The starting design is an antibody Fv set against a winged helix DNA-binding protein from Bacteroidales.

Target sequence: MEHVQSICLMRDLTRALAQLEGDLEEAFGLTLNGAMVLCAIGEDCVTASFVSEQTGCRPPLTSKVLNALEEKELLTRSLGKEDRRQVLVSLTPQGKELLARLKEHKFNLPQLPF

Starting design: VH: QVQLQESGPGLVKPSETLSLTCTVSGFSIFDYTLHWVRQAPGKGLEWLGVISFEGSARYNTPFTSRLTISVDTSKNQFSLKLSSVTAADTAVYYCARSYHRAFDHWGQGTLVTVSS VL: EIVLTQSPDFQSVTPKEKVTITCRASQSVSKLLHWYQQKPDQSPKLLIKHATTLESGIPSRFSGSGSGTDFTLTINSLEAEDAATYYCQQTYSSPYTFGQGTKLEIK

Computed backbone of the complex, before any changes:
């Protein structure tokens, strides 16, 4: 009984996340992790490690998402002028515009089973 | 020795343009963003806007039609222009540096009074 | 726009006592909530960043806690020099906003 309910809950959660990510892809061309990274950078210039900490994405995933967003020209990376061991990221004008649209978007949030 | 210092006229007539400069030293403007914040006498803090070194600025909603923030990278200077001022714009104006979203260094502030 | 509401607006406190100031956000700001101290005729000074991280050079009697919508600044064993106005600030979403301030005075 409880085991079957847990499986149904996981199915419903999986469907909800897939729906949310589908909406993000259709409206913005973004994954959920992509959207979270854009929000973590915001209007600032920050390190990749700050982005990893803010999003909760582990460093390898953060780097992969940053690469994908940079390929889309939504952000740029450079070495810090004060500390060239730091990699700094900031949004491009296109990235800032996309973030503004993202923050105004009315998501159709799926009904969760609890 | 991070330093930010605001400068400009302390008195501005109503309907004219308030113009301020923030001169910075002791850090690379290429690694941070610069913000303007004001505080009316006896009141709280109000964020005005942000600019990065390439000149991309974003403003608080009530100010979008009146406020211009700019940068001159060759002089390490940021500027604020607020047009059509009224007595409600009387405040101490601060510039502040942002590091990882927190304003870690502030200028000393400059009082601007709007009065006939 | 995210509204930050501080409590209390004003508090008169005896030295060596523990002081707690709260900041409530109208919507989640994650951990992008910061605390500033402003003494009379001075600019604000960053105390706590990202809800809990003590800024370098700030005495360890200051601490911050919270995430989401409910945040607290704590001063353990108040010193006379701590008389000031304290502001919370969110930088989660533009426009960035400050709380209305909490003025602390020494009895």
């Amino acid at each position: 009984m409880e085991h079957v309910q847990s499986i149904c809950l996981m199915r419903d959660l999986t469907r909800a996340l897939a729906q949310l990510e589908g909406d993000l892809e259709e409206a913005f061309g973004l994954t959920l992790n992509g959207a979270m990274v854009l929000c973590a950078i915001g209007e600032d210039c920050v390190t990749a490690s700050f982005v990893s900490e803010q999003t909760g994405c582990r460093p390898p995933l953060t780097s992969k998402v940053l690469n994908a967003l940079e390929e889309k020209e939504l952000l740029t990376r450079s070495l810090g002028k004060e500390d060239r061991r730091q990699v700094l990221v900031s949004l491009t004008p296109q990235g800032k515009e996309l973030l503004a649209r993202l923050k105004e978007h009315k998501f159709n949030l799926p009904q969760l089973p609890f | 020795q991070v330093q930010l210092q605001e400068s400009g006229p302390g008195l501005v007539k109503p309907s004219e343009t308030l113009s301020l400069t923030c001169t910075v030293s002791g850090f690379s403007i290429f690694d941070y963003t610069l913000h303007w914040v004001r505080q009316a006498p006896g009141k709280g803090l109000e964020w005005l806007g942000v600019i990065s070194f390439e000149g991309s600025a974003r403003y608080n909603t009530p100010f979008t039609s009146r406020l211009t923030i700019s940068v001159d990278t060759s002089k390490n200077q940021f500027s604020l222009k607020l047009s059509s001022v009224t007595a409600a714009d009387t405040a101490v104006y601060y510039c502040a540096r942002s590091y990882h979203r927190a304003f870690d260094h502030w200028g000393q502030g400059t009082l601007v009074t709007v009065s006939s | 726009e995210i509204v930050l509401t501080q409590s209390p607006d004003f508090q008169s406190v005896t030295p060596k006592e523990k002081v707690t100031i709260t900041c409530r956000a109208s919507q989640s700001v994650s951990k992008l909530l910061h605390w500033y101290q402003q003494k009379p005729d001075q600019s604000p000074k960053l105390l706590i960043k990202h809800a809990t991280t003590l800024e370098s050079g700030i005495p360890s009697r200051f601490s911050g806690s919270g995430s989401g919508t409910d945040f607290t600044l704590t001063i353990n064993s108040l010193e006379a020099e701590d008389a000031a106005t304290y502001y919370c600030q969110q930088t989660y979403s533009s426009p960035y906003t400050f709380g209305q301030g909490t003025k602390l005075e020494i009895k």

Numbering is sequential along each chain, and binder residues are marked VH or VL. CDR-H1 lies along the target's Gly80–Glu82 loop, while CDR-H2 reaches target Glu43 and Lys96. CDR-H3 sits by the target loop carrying Asp44 and Thr47, next to the helical Phe50. All structures and binding effects here are computed rather than measured, so they may be mistaken. Each mutant is made from and compared with the reference, the best design so far.

## Mutant 1

VH Phe30Asn + VH His100Glu is predicted to bind about as tightly as the start, which remains the reference. VH Asn30 still rests on target Lys81. VH Glu100 keeps a hydrogen bond to target Thr47, though not to its backbone, suggesting that another polar side chain can serve here.

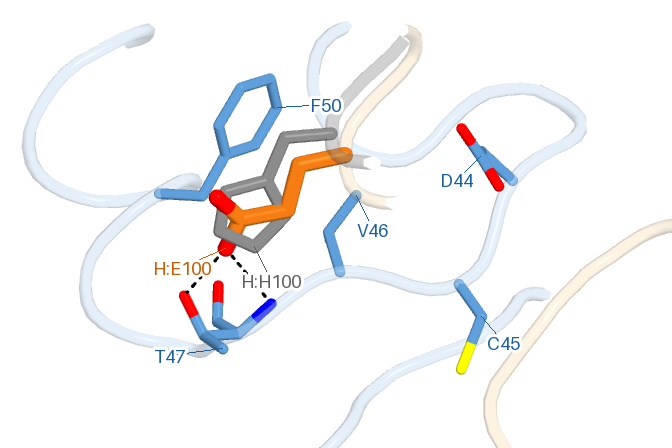
VH His100Glu near target Thr47 and Phe50, with the old side chain gray, the new one orange and target residues blue. Each close-up shows one of several predicted models, with close polar atoms joined by dashes; the description keeps to bonds found in a majority of the models.

## Mutant 2

With VH Asp31Arg + VH Arg101Lys, predicted binding weakens. VH Arg31 removes a like-charge pairing with target Glu82 but loses the hydrogen bonds to the Lys81 and Glu82 backbone. VH Lys101, lacking arginine's branched tip, bonds to the target backbone at Ala40 but no longer at Cys39. Either loss could be responsible.

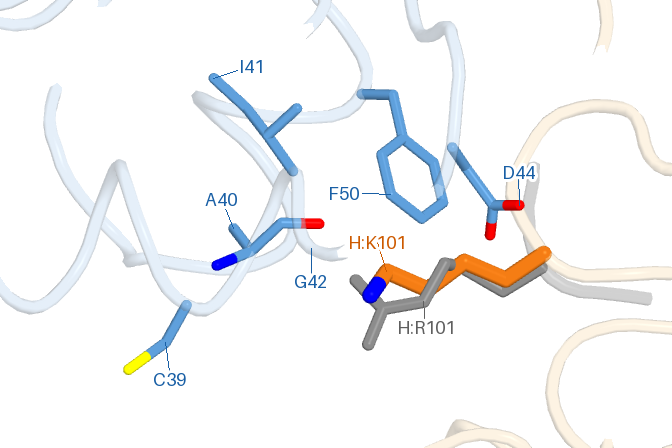
VH Arg101Lys beside target Cys39, Ala40 and Asp44.

## Mutant 3

VH Asp31Gln + VL Leu32Glu is predicted to bind far more weakly. In the reference, VH Asp31 bonds to the target backbone and VL Leu32 grazes target Phe50 and Gln54. The mutant cannot be placed reliably, so its contacts offer no explanation.

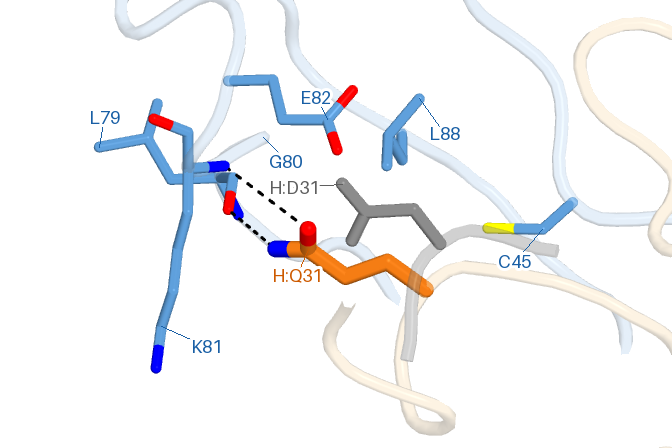
VH Asp31Gln by target Gly80, Lys81 and Glu82.

## Mutant 4

Predicted binding is much weaker for VH Asp31Thr + VH His100Asp. The original residues hydrogen-bond to separate target loops, at Lys81–Glu82 and Thr47. Both attachments may suffer, but no dependable pose emerges to show it.

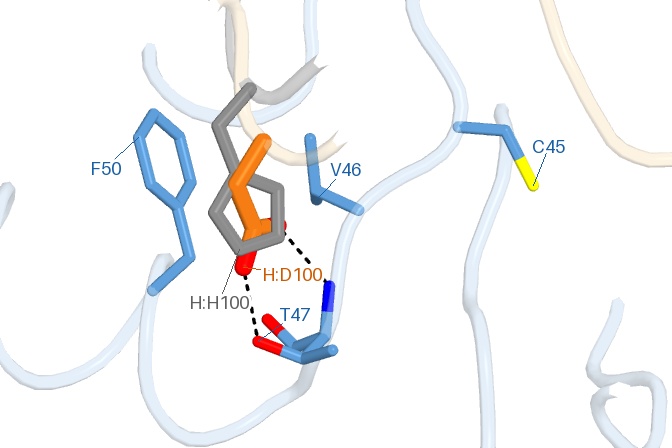
VH His100Asp near target Val46, Thr47 and Phe50.

## Mutant 5

VL Tyr92Trp is predicted to bind more tightly and becomes the reference. The tyrosine has no lasting contact, whereas tryptophan lies against target Cys39 and its backbone hydrogen-bonds to target Lys103. The larger ring probably lets CDR-L3 span a gap to these helical residues.

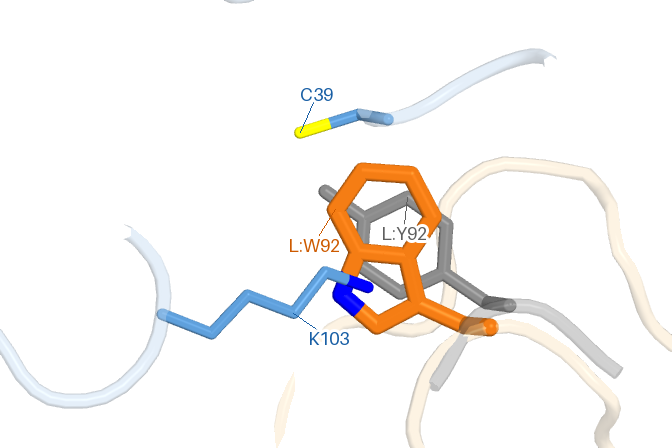
VL Tyr92Trp with target Cys39 and Lys103.

## Mutant 6

The VH Tyr32Leu mutant is expected to bind more weakly. Tyrosine presses against target Glu82 and hydrogen-bonds to it; leucine, with no hydroxyl, merely brushes target Cys45. Contacts gained elsewhere, including a salt bridge from VH Glu54 to target Lys96, apparently do not compensate.

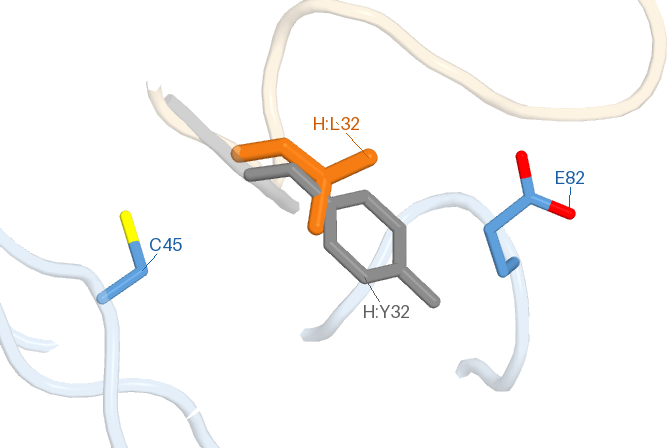
VH Tyr32Leu with target Cys45 and Glu82.

## Mutant 7

VH His100Met + VL Trp92Gln weakens predicted binding. Methionine covers the same target residues as histidine but loses the hydrogen bonds to Thr47, while glutamine only skims target Cys39. Lost polar bonding and lost ring packing may both contribute.

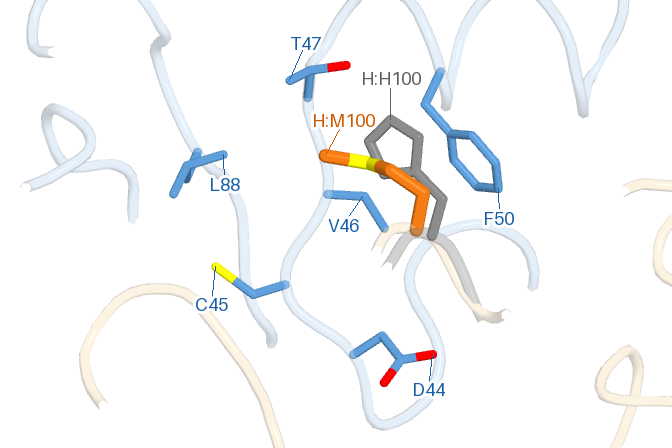
VH His100Met beside target Val46, Thr47 and Phe50.

## Mutant 8

With VH Arg58Asp, the Fv is predicted to bind far more weakly. The arginine forms a salt bridge with target Glu43. The mutant's pose is uncertain, but a short acidic side chain would presumably break that pairing and could repel the glutamate.

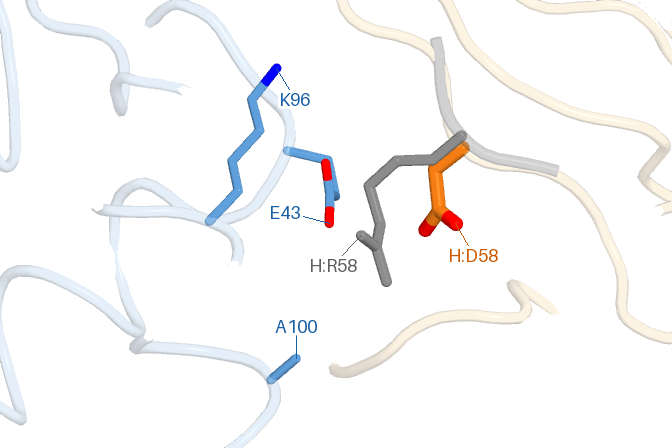
VH Arg58Asp laid onto the reference pose, near target Glu43 and Lys96.

## Mutant 9

VH Asp31Leu + VH Thr33Lys is modelled as binding much more weakly, with no trustworthy pose. Leucine's side chain cannot reproduce aspartate's hydrogen bonds. Lysine complements the charge of target Asp44 but may be too long for the place where threonine bonds to it.

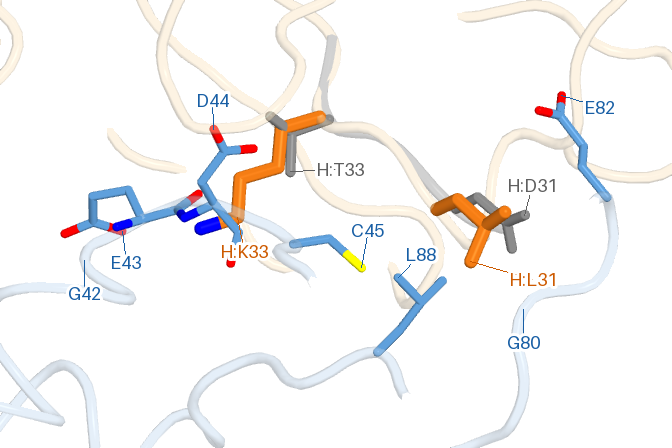
VH Asp31Leu + VH Thr33Lys laid onto the reference pose, near target Asp44 and Glu82.

## Mutant 10

For VH His100Asp + VL Trp92Tyr, the prediction is weaker binding. Aspartate preserves hydrogen bonding to target Thr47, but tyrosine gives up target Cys39 and Lys103. Undoing the tryptophan's earlier gain plausibly contributes, although VH Arg101 also loses its backbone bond to target Asp44.

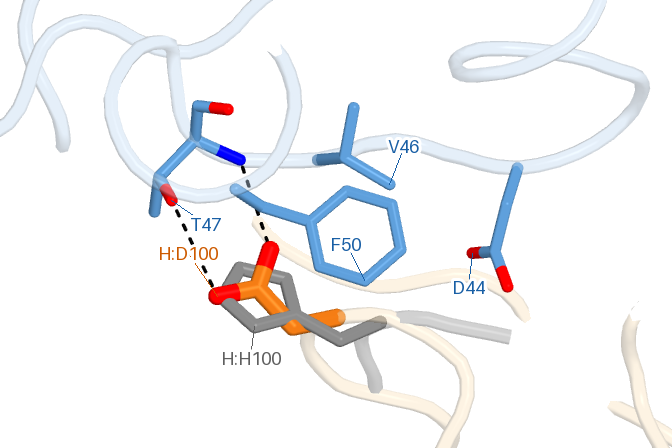
VH His100Asp with target Asp44, Thr47 and Phe50.

## Mutant 11

VH Ser98Thr + VL Lys31Asn is predicted to bind more tightly, and both mutations join VL Trp92 in the reference. VH Thr98 trades a hydrogen bond to target Asp44 for packing. VL Asn31 hydrogen-bonds to target Gln54, where lysine has no stable partner. That bond may explain the gain, but neither mutation is tested alone.

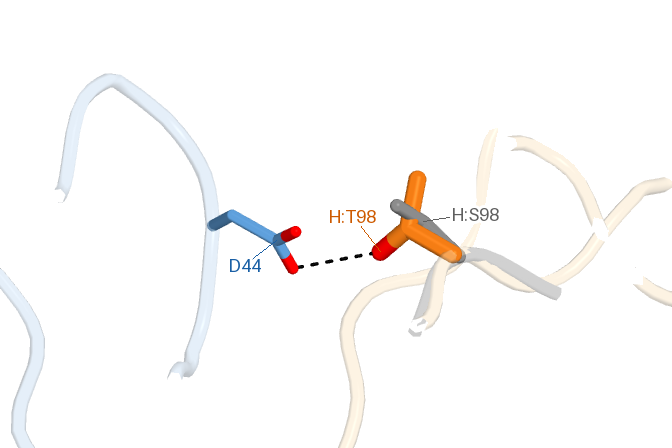
VH Ser98Thr beside target Asp44.

## Mutant 12

VH His100Asn + VL Asn31Thr leaves predicted binding essentially unchanged, and the reference stands. VH Asn100 still hydrogen-bonds to target Thr47 and touches Phe50, while VL Thr31 retains the bond to target Gln54. These polar replacements seem to do much the same jobs.

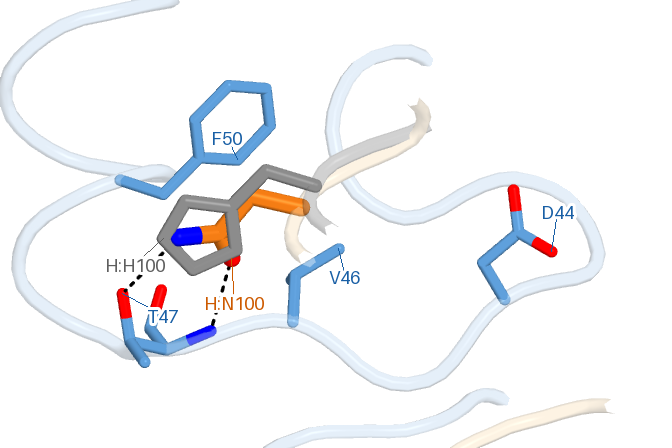
VH His100Asn near target Thr47 and Phe50.

## Mutant 13

On its own, VH His100Thr is predicted to bind far more weakly. Threonine still meets target Phe50 but loses Val46 and the bond to Thr47, perhaps because its short, branched side chain cannot reach. VL Trp92 also loses its contacts, suggesting a wider shift.

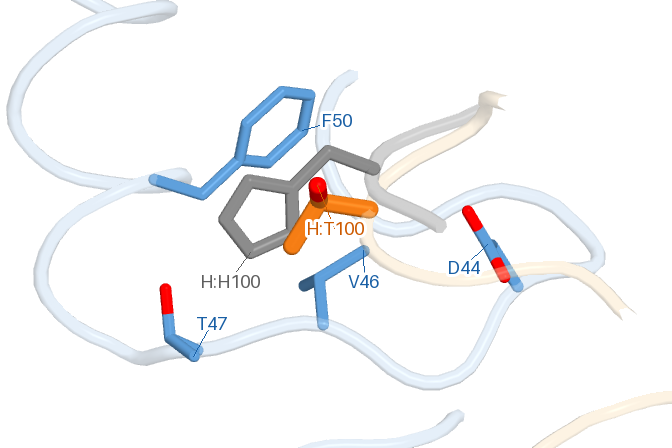
VH His100Thr by target Val46, Thr47 and Phe50.

## Mutant 14

VH Thr33Gly + VH Thr98Ser tightens predicted binding and becomes the reference. Glycine gives up a hydrogen bond to target Asp44, while the restored serine regains one. VH Phe30 now meets the target strands at Ser78 and Leu88, although VH His100 loses some packing. Less bulk may let CDR-H1 settle closer, but the mutations' contributions cannot be separated.

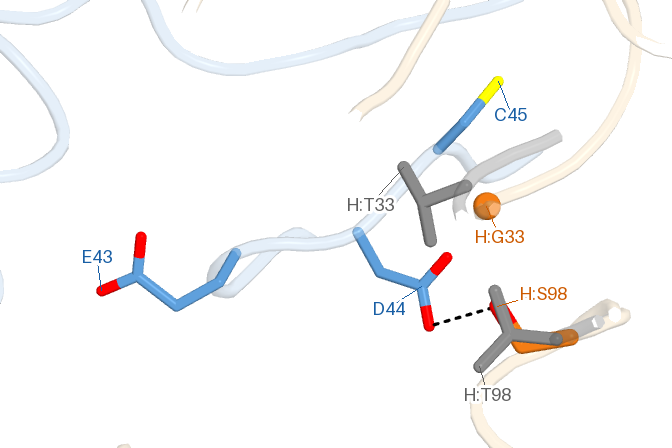
VH Thr33Gly + VH Thr98Ser beside target Glu43, Asp44 and Cys45.

## Mutant 15

Much weaker binding is predicted for VH Asp31Tyr + VH His100Met. No reliable complex emerges, so the cause is uncertain. Tyrosine may crowd the target loop that aspartate bonds to, and methinine-like nonpolar contact would not replace histidine's bond to target Thr47.

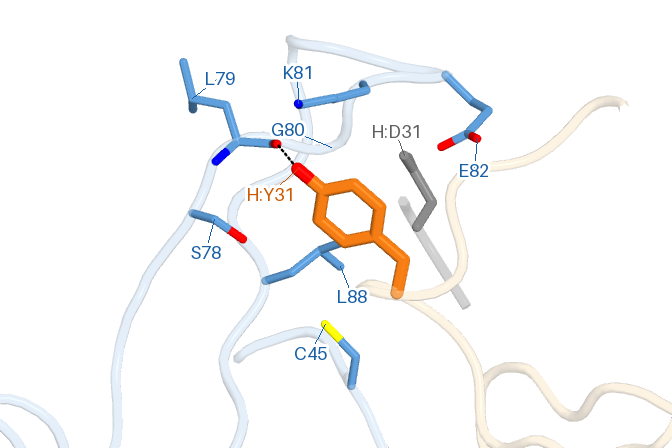
VH Asp31Tyr near target Lys81, Glu82 and Leu88.

## Mutant 16

VH Arg101Tyr is expected to bind far more weakly. Arginine donates hydrogen bonds to the target backbone at Cys39 and Ala40. A rigid aromatic ring probably cannot copy that geometry, though the mutant's placement is unresolved.

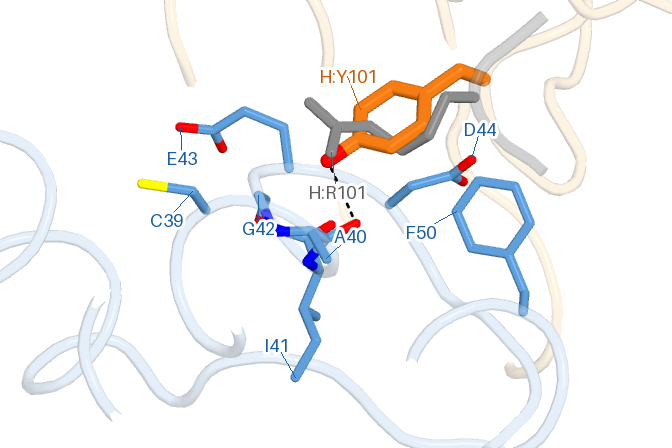
VH Arg101Tyr with target Cys39, Ala40 and Phe50.

## Mutant 17

With VH Gly33Leu, predicted binding weakens sharply and no convincing pose remains. Glycine lies just within reach of target Asp44 and Cys45. Leucine probably crowds that loop, consistent with the earlier mutant carrying lysine here.

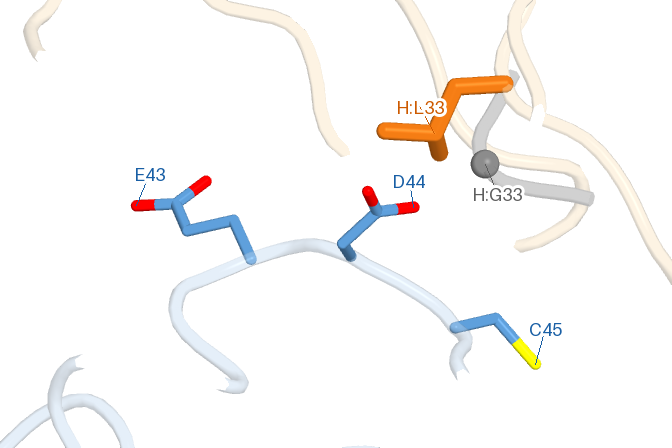
VH Gly33Leu beside target Glu43, Asp44 and Cys45.

## Mutant 18

VH Asp31Tyr + VH His100Thr is predicted to bind far more weakly. The pose is too uncertain to read, but both mutations replace residues that hydrogen-bond to target loops. The threonine is costly even alone, so the tyrosine's share is unknown.

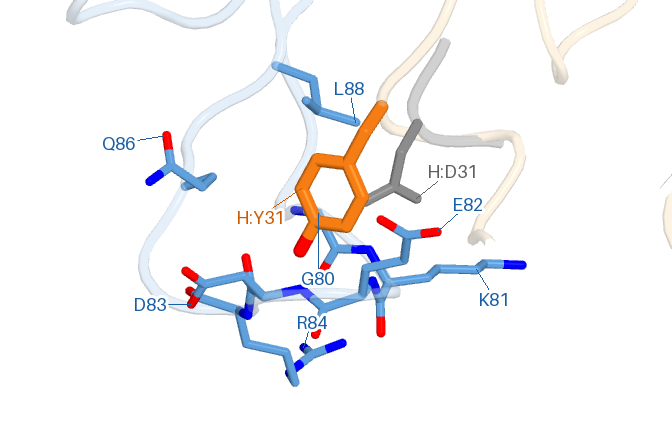
VH Asp31Tyr laid onto the reference pose, near target Gly80, Lys81 and Glu82.

## What the target favors

The best design is mutant 14, which is predicted to bind far more tightly than the start and differs from it by VH Thr33Gly + VL Lys31Asn + VL Tyr92Trp.

Final design: VH: QVQLQESGPGLVKPSETLSLTCTVSGFSIFDYGLHWVRQAPGKGLEWLGVISFEGSARYNTPFTSRLTISVDTSKNQFSLKLSSVTAADTAVYYCARSYHRAFDHWGQGTLVTVSS VL: EIVLTQSPDFQSVTPKEKVTITCRASQSVSNLLHWYQQKPDQSPKLLIKHATTLESGIPSRFSGSGSGTDFTLTINSLEAEDAATYYCQQTWSSPYTFGQGTKLEIK

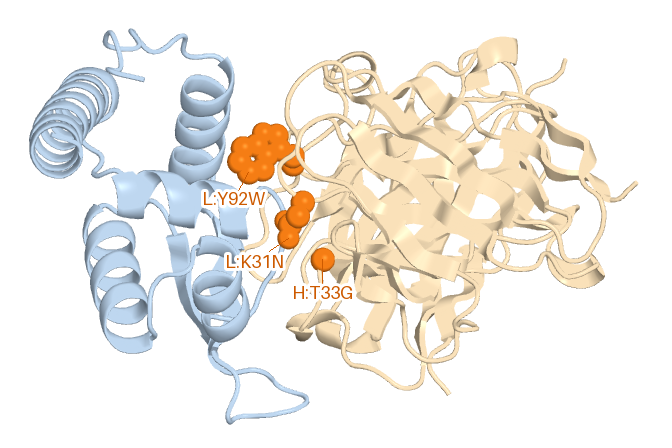
The final complex, with the target pale blue, the binder pale orange and side chains that differ from the start as orange spheres.

The predictions favor a binder that surrounds the target's Glu43–Asp44 loop without crowding it. VH Arg58 pairs with target Glu43, VH Arg101 bonds to the nearby backbone, and small residues, VH Gly33 and VH Ser98, face target Asp44. CDR-H2 also lays VH Phe53 across the target strands, though no mutant tests it.

Around this centre, they favor tryptophan at VL 92 against target Cys39 and Lys103, tyrosine at VH 32 for target Glu82, and a small polar residue at VL 31 for target Gln54. VH 100 appears to need a polar side chain that reaches target Thr47: histidine serves, and glutamate and asparagine are tolerated in paired mutations, although both aspartate mutants fare worse. VH Asp31 is best kept despite its acidic neighbor, since every replacement accompanies weaker predicted binding, though none is tested alone.

The predictions disfavor charge reversal at VH 58, bulk at VH 33, leucine at VH 32, threonine at VH 100 and tyrosine at VH 101.